The binder covers a largely nonpolar surface on a bacterial SRPBCC domain-containing protein, formed by several loops, a short helix and part of a strand.

Target sequence: MKVVEVRRTIDAPPGKVWAILTDAKALQSSRLGITRIEGDIAPGSRFKLWAEVSPDRAFSLRVAECEANRHMVWEGGMPLGLFTGRRHYHLTPAGGGTELHIREEFTGLLSGLIWKSMPDLNPAFNQMADGVKRLAEGGRVEP

Starting binder, an 87-residue miniprotein of three helices: MKKARERLKRYLEALAESDEEEVEETLEEFKEGKDDIFAALDYYSSTMPPEEYKKLRKELKKEFKEVYKLFLEALKEFLKRKRRRKR

Modelled complex:
Amino acid sequence: MKVVEVRRTIDAPPGKVWAILTDAKALQSSRLGITRIEGDIAPGSRFKLWAEVSPDRAFSLRVAECEANRHMVWEGGMPLGLFTGRRHYHLTPAGGGTELHIREEFTGLLSGLIWKSMPDLNPAFNQMADGVKRLAEGGRVEP
Amino acid sequence: MKKARERLKRYLEALAESDEEEVEETLEEFKEGKDDIFAALDYYSSTMPPEEYKKLRKELKKEFKEVYKLFLEALKEFLKRKRRRKR
């Protein structure tokens, strides 16, 4: 299992952070590394996401788990247990603010081989976490 | 890979018990995922030594061909069962 994760302390309540994470329009910004989203980010929904790391090809994702203001999982990859990415968003209240933890786990029969074909994802994870923090704290995310 | 291949066969056997639309959808998802992996590998090929890129691409192609071969075997069993049910 391969993992990429990031944490941020955000000076905003979990409900505000959650609203941003489930708002496709708010998430579509070059400052977050997301160029386009098609579909809704809601329990059980499927959506497509284009990122700056892969601008011409969408990631096909599903909201696999969703507990409002606390936890959400985006799931994508290949069928038949070949390769699965599960991105967890955890929101923990912290003194009037929120601790955001984004963690993605890569599993599957071919995950070890496929992982070698992927770039370093840490910059993209930091970019997204910083963008969410800025938006939640009342900042403006520029295109 | 023995345990991984047995698990894949079980997934494919379960798929063979499903309806035609699910079989077709799964095949398209596999093909699309395969294309996405190669596109990403090729897009980032300059981030690795050329010989490593060539080896990795060849190994991925081999593994995907083997998965596709097993998929076709499962599809053959699905069509065989469909004909029996029509009778």

Binder helix 1 lies against the target's L80 and L109. Helix 2 runs from the target's M78–L82 loop toward R57 and V53, while helix 3 covers target residues from L110 to S117 and reaches L80 and L82. All structures and outcomes here come from a model, so they are plausible predictions that no experiment has checked. Each variant is compared with the baseline, the best design so far, and substitutions are always in the binder.

## Variant 1: positions 8 and 30

L8R with F30H is far inferior to the starting design by the score. Originally, binder L8 touches the target's L80 and L109, and binder F30 rests on the target's M78 and L82. The variant cannot be placed reliably, so its contacts are unknown. A charge and a polar ring probably suit these oily neighbours poorly, though either could be responsible.

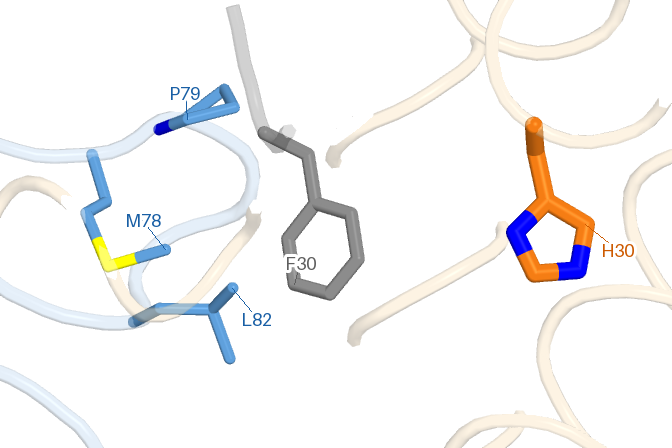
F30H, overlaid on the earlier pose near target M78, P79 and L82, with the old side chain gray, the new one orange and target residues blue. Here and below, any dashes link polar atoms that lie close in one sampled model; the text follows the consensus of the predictions, so the two can differ.

## Variant 2: positions 26 and 67

T26M and V67L have a strongly negative predicted effect. On helix 2, T26 meets the target's P79 and L80, whereas methionine keeps only L80. On helix 3, leucine adds target L110 to valine's contact with L82, and binder M1 reaches target L109. Losing the proline contact may matter, but the contacts hardly explain so large a decline.

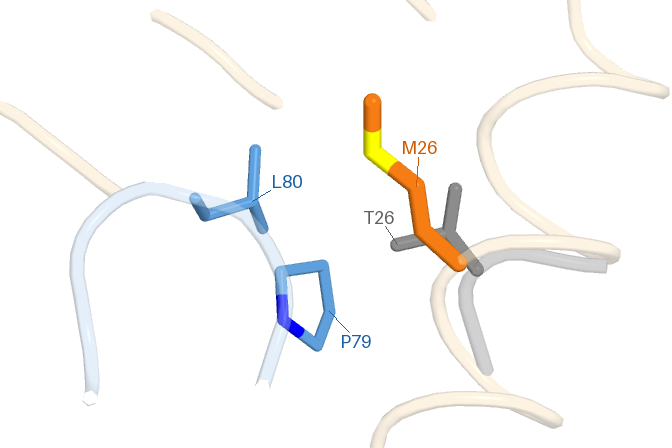
T26M beside target P79 and L80.

## Variant 3: positions 4 and 35

The variant carrying A4I and D35Y is much inferior by the score. In the baseline, A4 on helix 1 sits against target L109, and D35 on helix 2 only grazes target R57. The model finds no dependable arrangement for the variant. Added bulk or the loss of a negative charge near the arginine could be the cause.

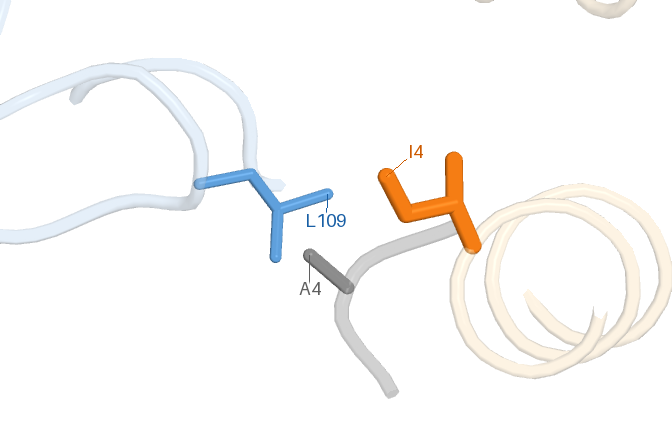
A4I near target L109, overlaid on the earlier pose.

## Variant 4: positions 37 and 44

For I37Y with Y44F, the predicted effect is sharply negative. Binder I37 touches target I114, while binder Y44 lies against the target's V53 and P119 and hydrogen-bonds to the V53 backbone. The variant's placement is uncertain. Phenylalanine lacks the hydroxyl for such a bond, and tyrosine may be too large at 37.

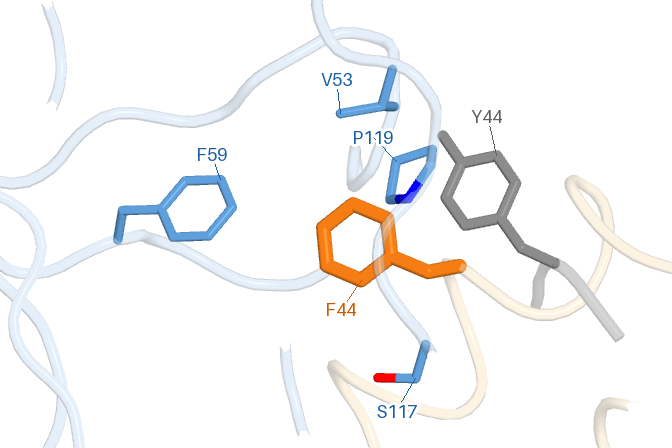
Y44F with target V53, F59, S117 and P119.

## Variant 5: positions 30 and 43

F30Y and Y43F leave the design far inferior by the score. The ring at 30 still meets the target's M78 and L82. Position 43, which brushed the target's V53 and P55, now brushes only V53, and the binder shifts. A hydroxyl may be costly in the nonpolar setting of position 30, consistent with the F30H result, but neither substitution is tested alone.

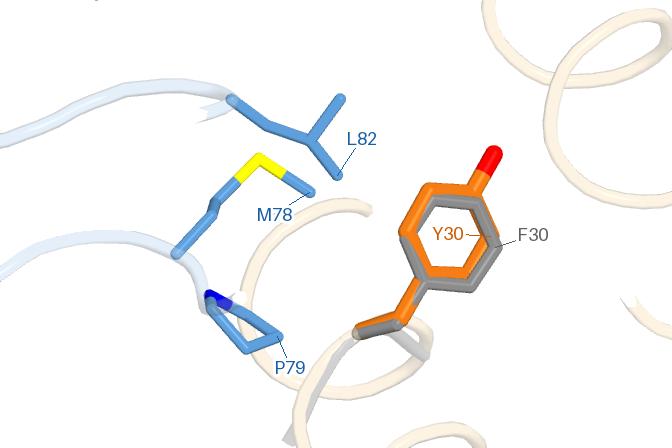
F30Y among target M78, P79 and L82.

## Variant 6: positions 34 and 40

K34R with A40M is superior by the score and becomes the baseline. Lysine and arginine at 34 both merely skim target M78. At 40, an alanine that scarcely reaches target S117 gives way to a methionine lying against the target's F59, M118 and P119. The long, flexible side chain appears to fill a nonpolar space, making it the likelier source of the gain, although the pair is not separated.

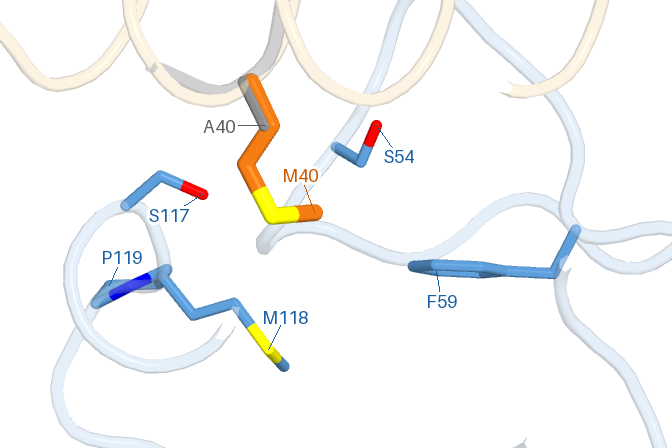
A40M with target S54, F59, S117, M118 and P119.

## Variant 7: positions 29 and 60

The predicted effect of E29S and L60Y is negative. Serine keeps the glutamate's contact with target P79. On helix 3, tyrosine retains the leucine's contact with target L113, adds I114 and hydrogen-bonds to S117. Other contacts form too, but binder M40 loses target P119 and binder L41 loses target S117. The larger ring may gain its contacts at the expense of helix 2.

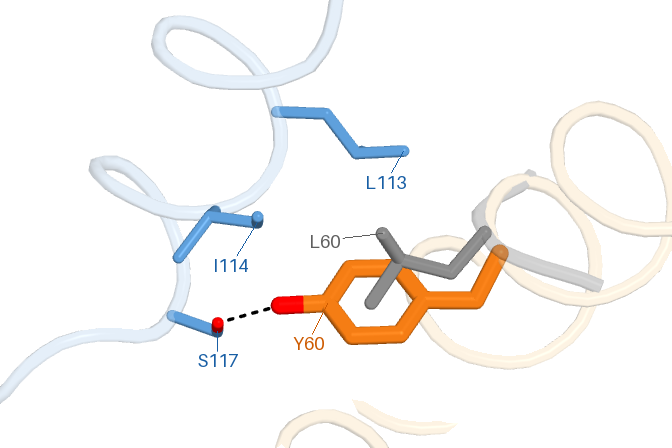
L60Y against target L113, I114 and S117.

## Variant 8: positions 56 and 60

By the score, L56Q with L60I is markedly inferior. Binder L56 spans the target's L113, K116 and S117. Glutamine gives up L113 but hydrogen-bonds to the backbone of K116 and S117 and to the S117 side chain. Isoleucine at 60 still touches target L113. The new bonds may not repay the lost nonpolar cover, since polar groups must shed water to form them; the altered branching at 60 could also contribute.

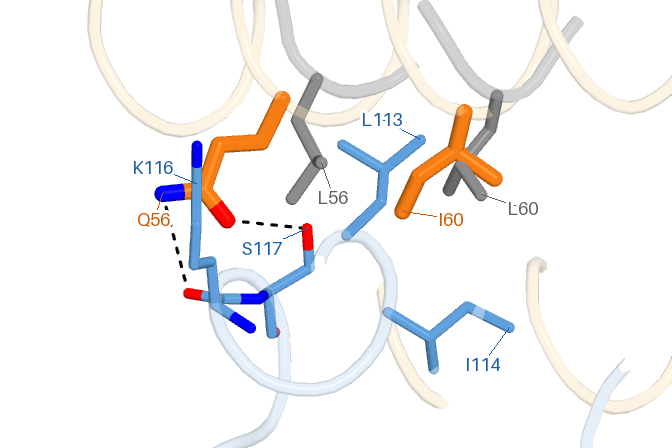
L56Q and L60I along target L113, I114, K116 and S117.

## Variant 9: positions 34 and 37

R34Q and I37V are about level with the baseline, which is retained. Position 34 stays marginal to target M78, and valine reaches target I114 as isoleucine does, while binder M40 loses target M118. Unless opposing effects cancel, neither the charge at 34 nor the extra methyl group at 37 matters much.

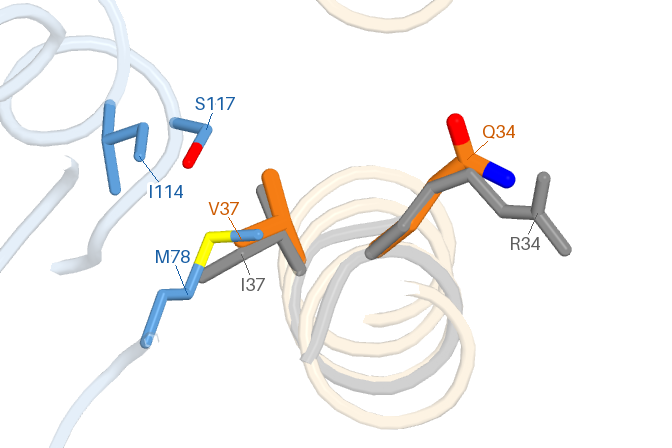
I37V and R34Q with target M78, I114 and S117.

## Variant 10: positions 29 and 41

E29Y and L41F together give a large negative predicted effect. The new rings keep the old partners, target P79 for position 29 and target S117 for 41. Binder F30 gains target P79, and binder M40 loses target M118. These modest changes leave the result unexplained.

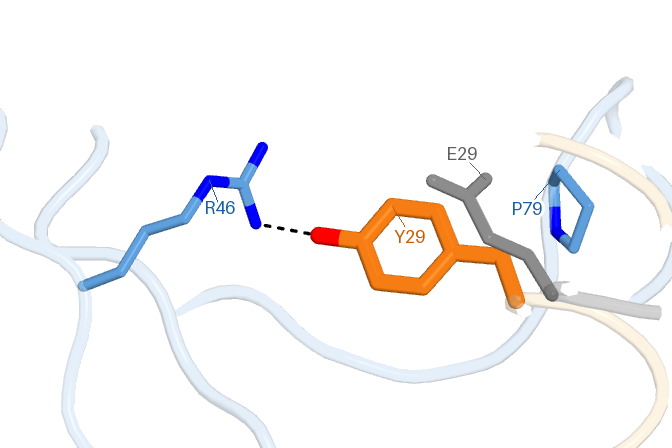
E29Y near target R46 and P79.

## Variant 11: positions 36 and 59

D36Y with E59K proves far inferior by the score. Binder D36 forms a salt bridge with target R57; tyrosine instead contacts the target's F59, G76, G77 and F83. Lysine at binder position 59 still meets target L113. The binder moves, bringing its N-terminal end against the target, while its F30 loses target L82 and its M40 loses target M118 and P119. The salt bridge may help hold helix 2 in place, though the charge reversal at 59 could also cost.

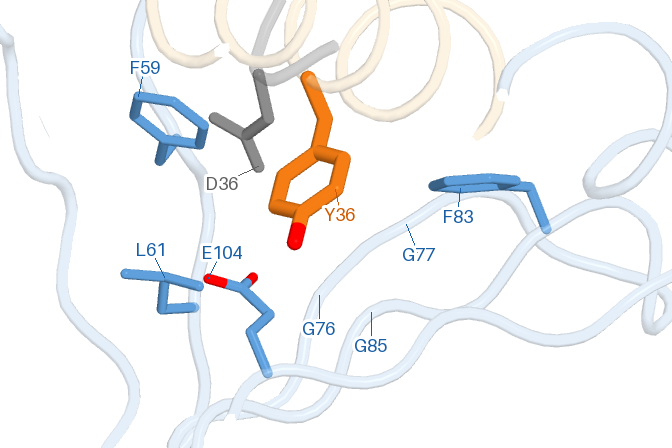
D36Y near target F59, G76, G77 and F83, with the old binder overlaid on the new pose.

## Variant 12: positions 26 and 37

T26Y and I37V have a positive predicted effect, and both are carried into a new baseline. Tyrosine keeps the threonine's partners, target P79 and L80, and valine keeps target I114. Binder L60 and F64 now also reach I114, while binder L12 leaves target L80 and binder E63 leaves target L110. Because I37V was part of a neutral pair earlier, tyrosine is the likelier contributor, perhaps by offering the proline a broad aromatic face.

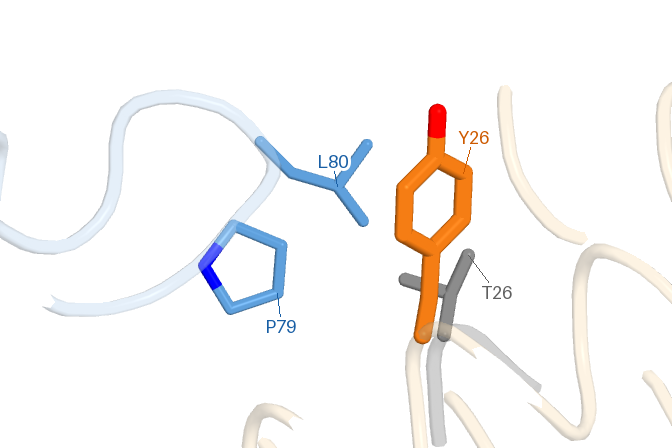
T26Y against target P79 and L80.

## Variant 13: positions 4 and 36

The predicted effect is strongly negative for A4V with D36N. Valine makes fuller contact with target L109, which alanine only grazes in this baseline. Asparagine loses the salt bridge to target R57, meeting the target's F59 and S60 and hydrogen-bonding to the S60 backbone. The binder shifts, and its L8 and M40 lose target L80 and P119, respectively. Asparagine resembles aspartate in size, so this result and D36Y both suggest that the charge matters, although A4V may share responsibility.

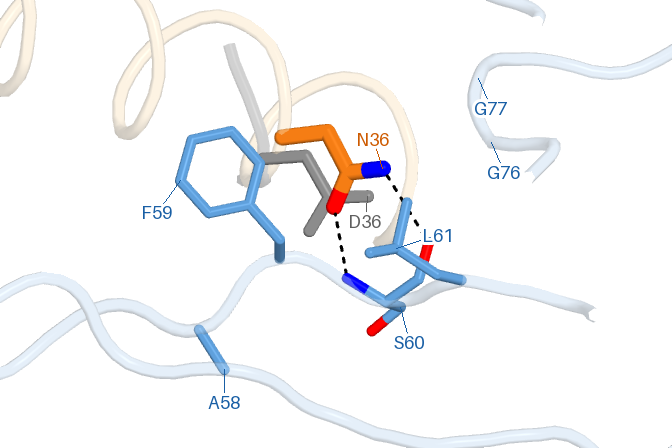
D36N near target A58, F59, S60 and L61, with the old binder overlaid on the new pose.

## Variant 14: positions 8 and 72

L8M with L72M is essentially unchanged by the score, so the baseline stands. Position 8 trades target L80 for L82, while binder L12 regains L80. Neither residue at 72 makes a lasting target contact. Set beside L8R, this suggests that position 8 tolerates a change of shape if it stays nonpolar.

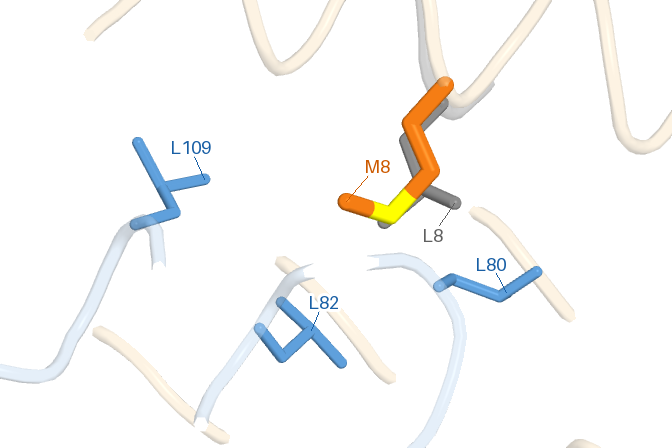
L8M among target L80, L82 and L109.

## Variant 15: positions 26 and 44

Y26V and Y44Q yield a design that is inferior by the score. Valine still touches the target's P79 and L80, though with a smaller side chain. Glutamine keeps target P119 but loses both the packing against V53 and the hydrogen bond to its backbone. Either tyrosine's removal could account for the decline.

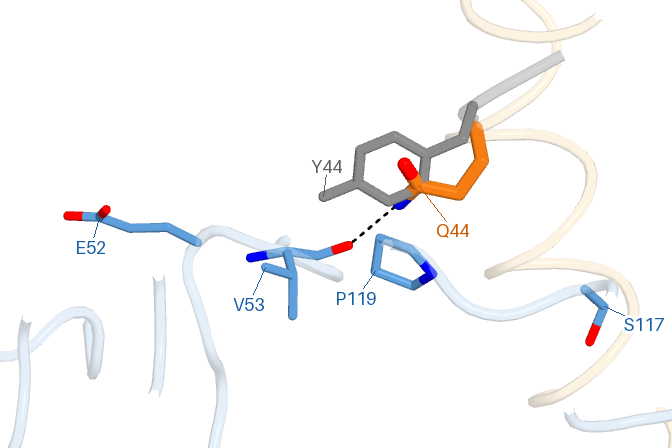
Y44Q with target E52, V53, S117 and P119.

## Variant 16: positions 11 and 37

With Y11L and V37L, the predicted effect is negative. The leucines retain the old partners, target L80 for position 11 and target I114 for 37. Binder L15 gains L80, but binder L8 loses it, binder M1 loses target L109, and binder L56 loses target L113. The changed shapes may loosen neighbouring packing, though their separate roles are unresolved.

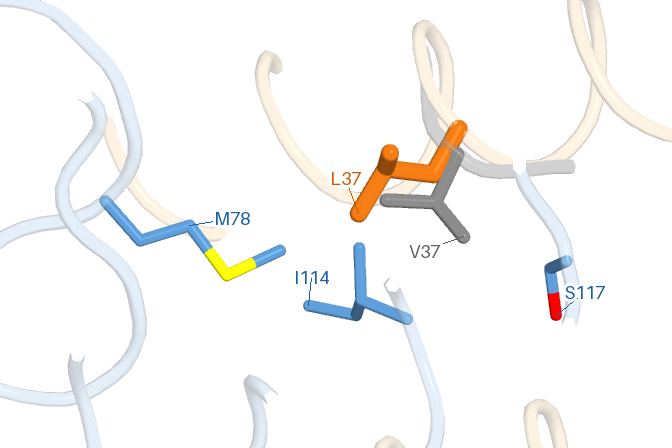
V37L with target M78, I114 and S117.

## The resulting design

The best design is variant 12, which carries T26Y, K34R, I37V and A40M. It is superior to the start by the score, and its interface is modelled with confidence.

Final sequence: MKKARERLKRYLEALAESDEEEVEEYLEEFKEGRDDVFAMLDYYSSTMPPEEYKKLRKELKKEFKEVYKLFLEALKEFLKRKRRRKR

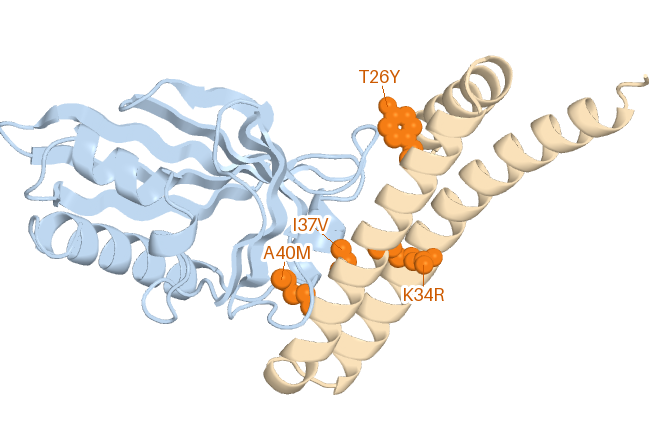
The final complex, with the target pale blue, the binder pale orange and side chains that differ from the start as orange spheres.

The predictions favor broad nonpolar coverage with a few well-placed polar contacts, though paired substitutions make each preference an inference. Around the target's M78–L82 loop, they favor tyrosine at binder position 26, phenylalanine at 30 and leucine or methionine at 8, supported by binder Y11, V67 and F71. The target's F59, M118 and P119 suit methionine at 40, and its I114 suits valine or isoleucine at 37. Binder L56, L60 and F64 cover the target's helix around L113 and I114. The polar contacts to preserve are those of binder D36 with target R57 and binder Y44 with the target's V53 backbone.

The predictions disfavor removing the charge at 36, adding polarity at 8, 30 or 56, and adding bulk at 4, 37, 41 or 60. Extra contacts or hydrogen bonds are not enough when the existing packing is lost.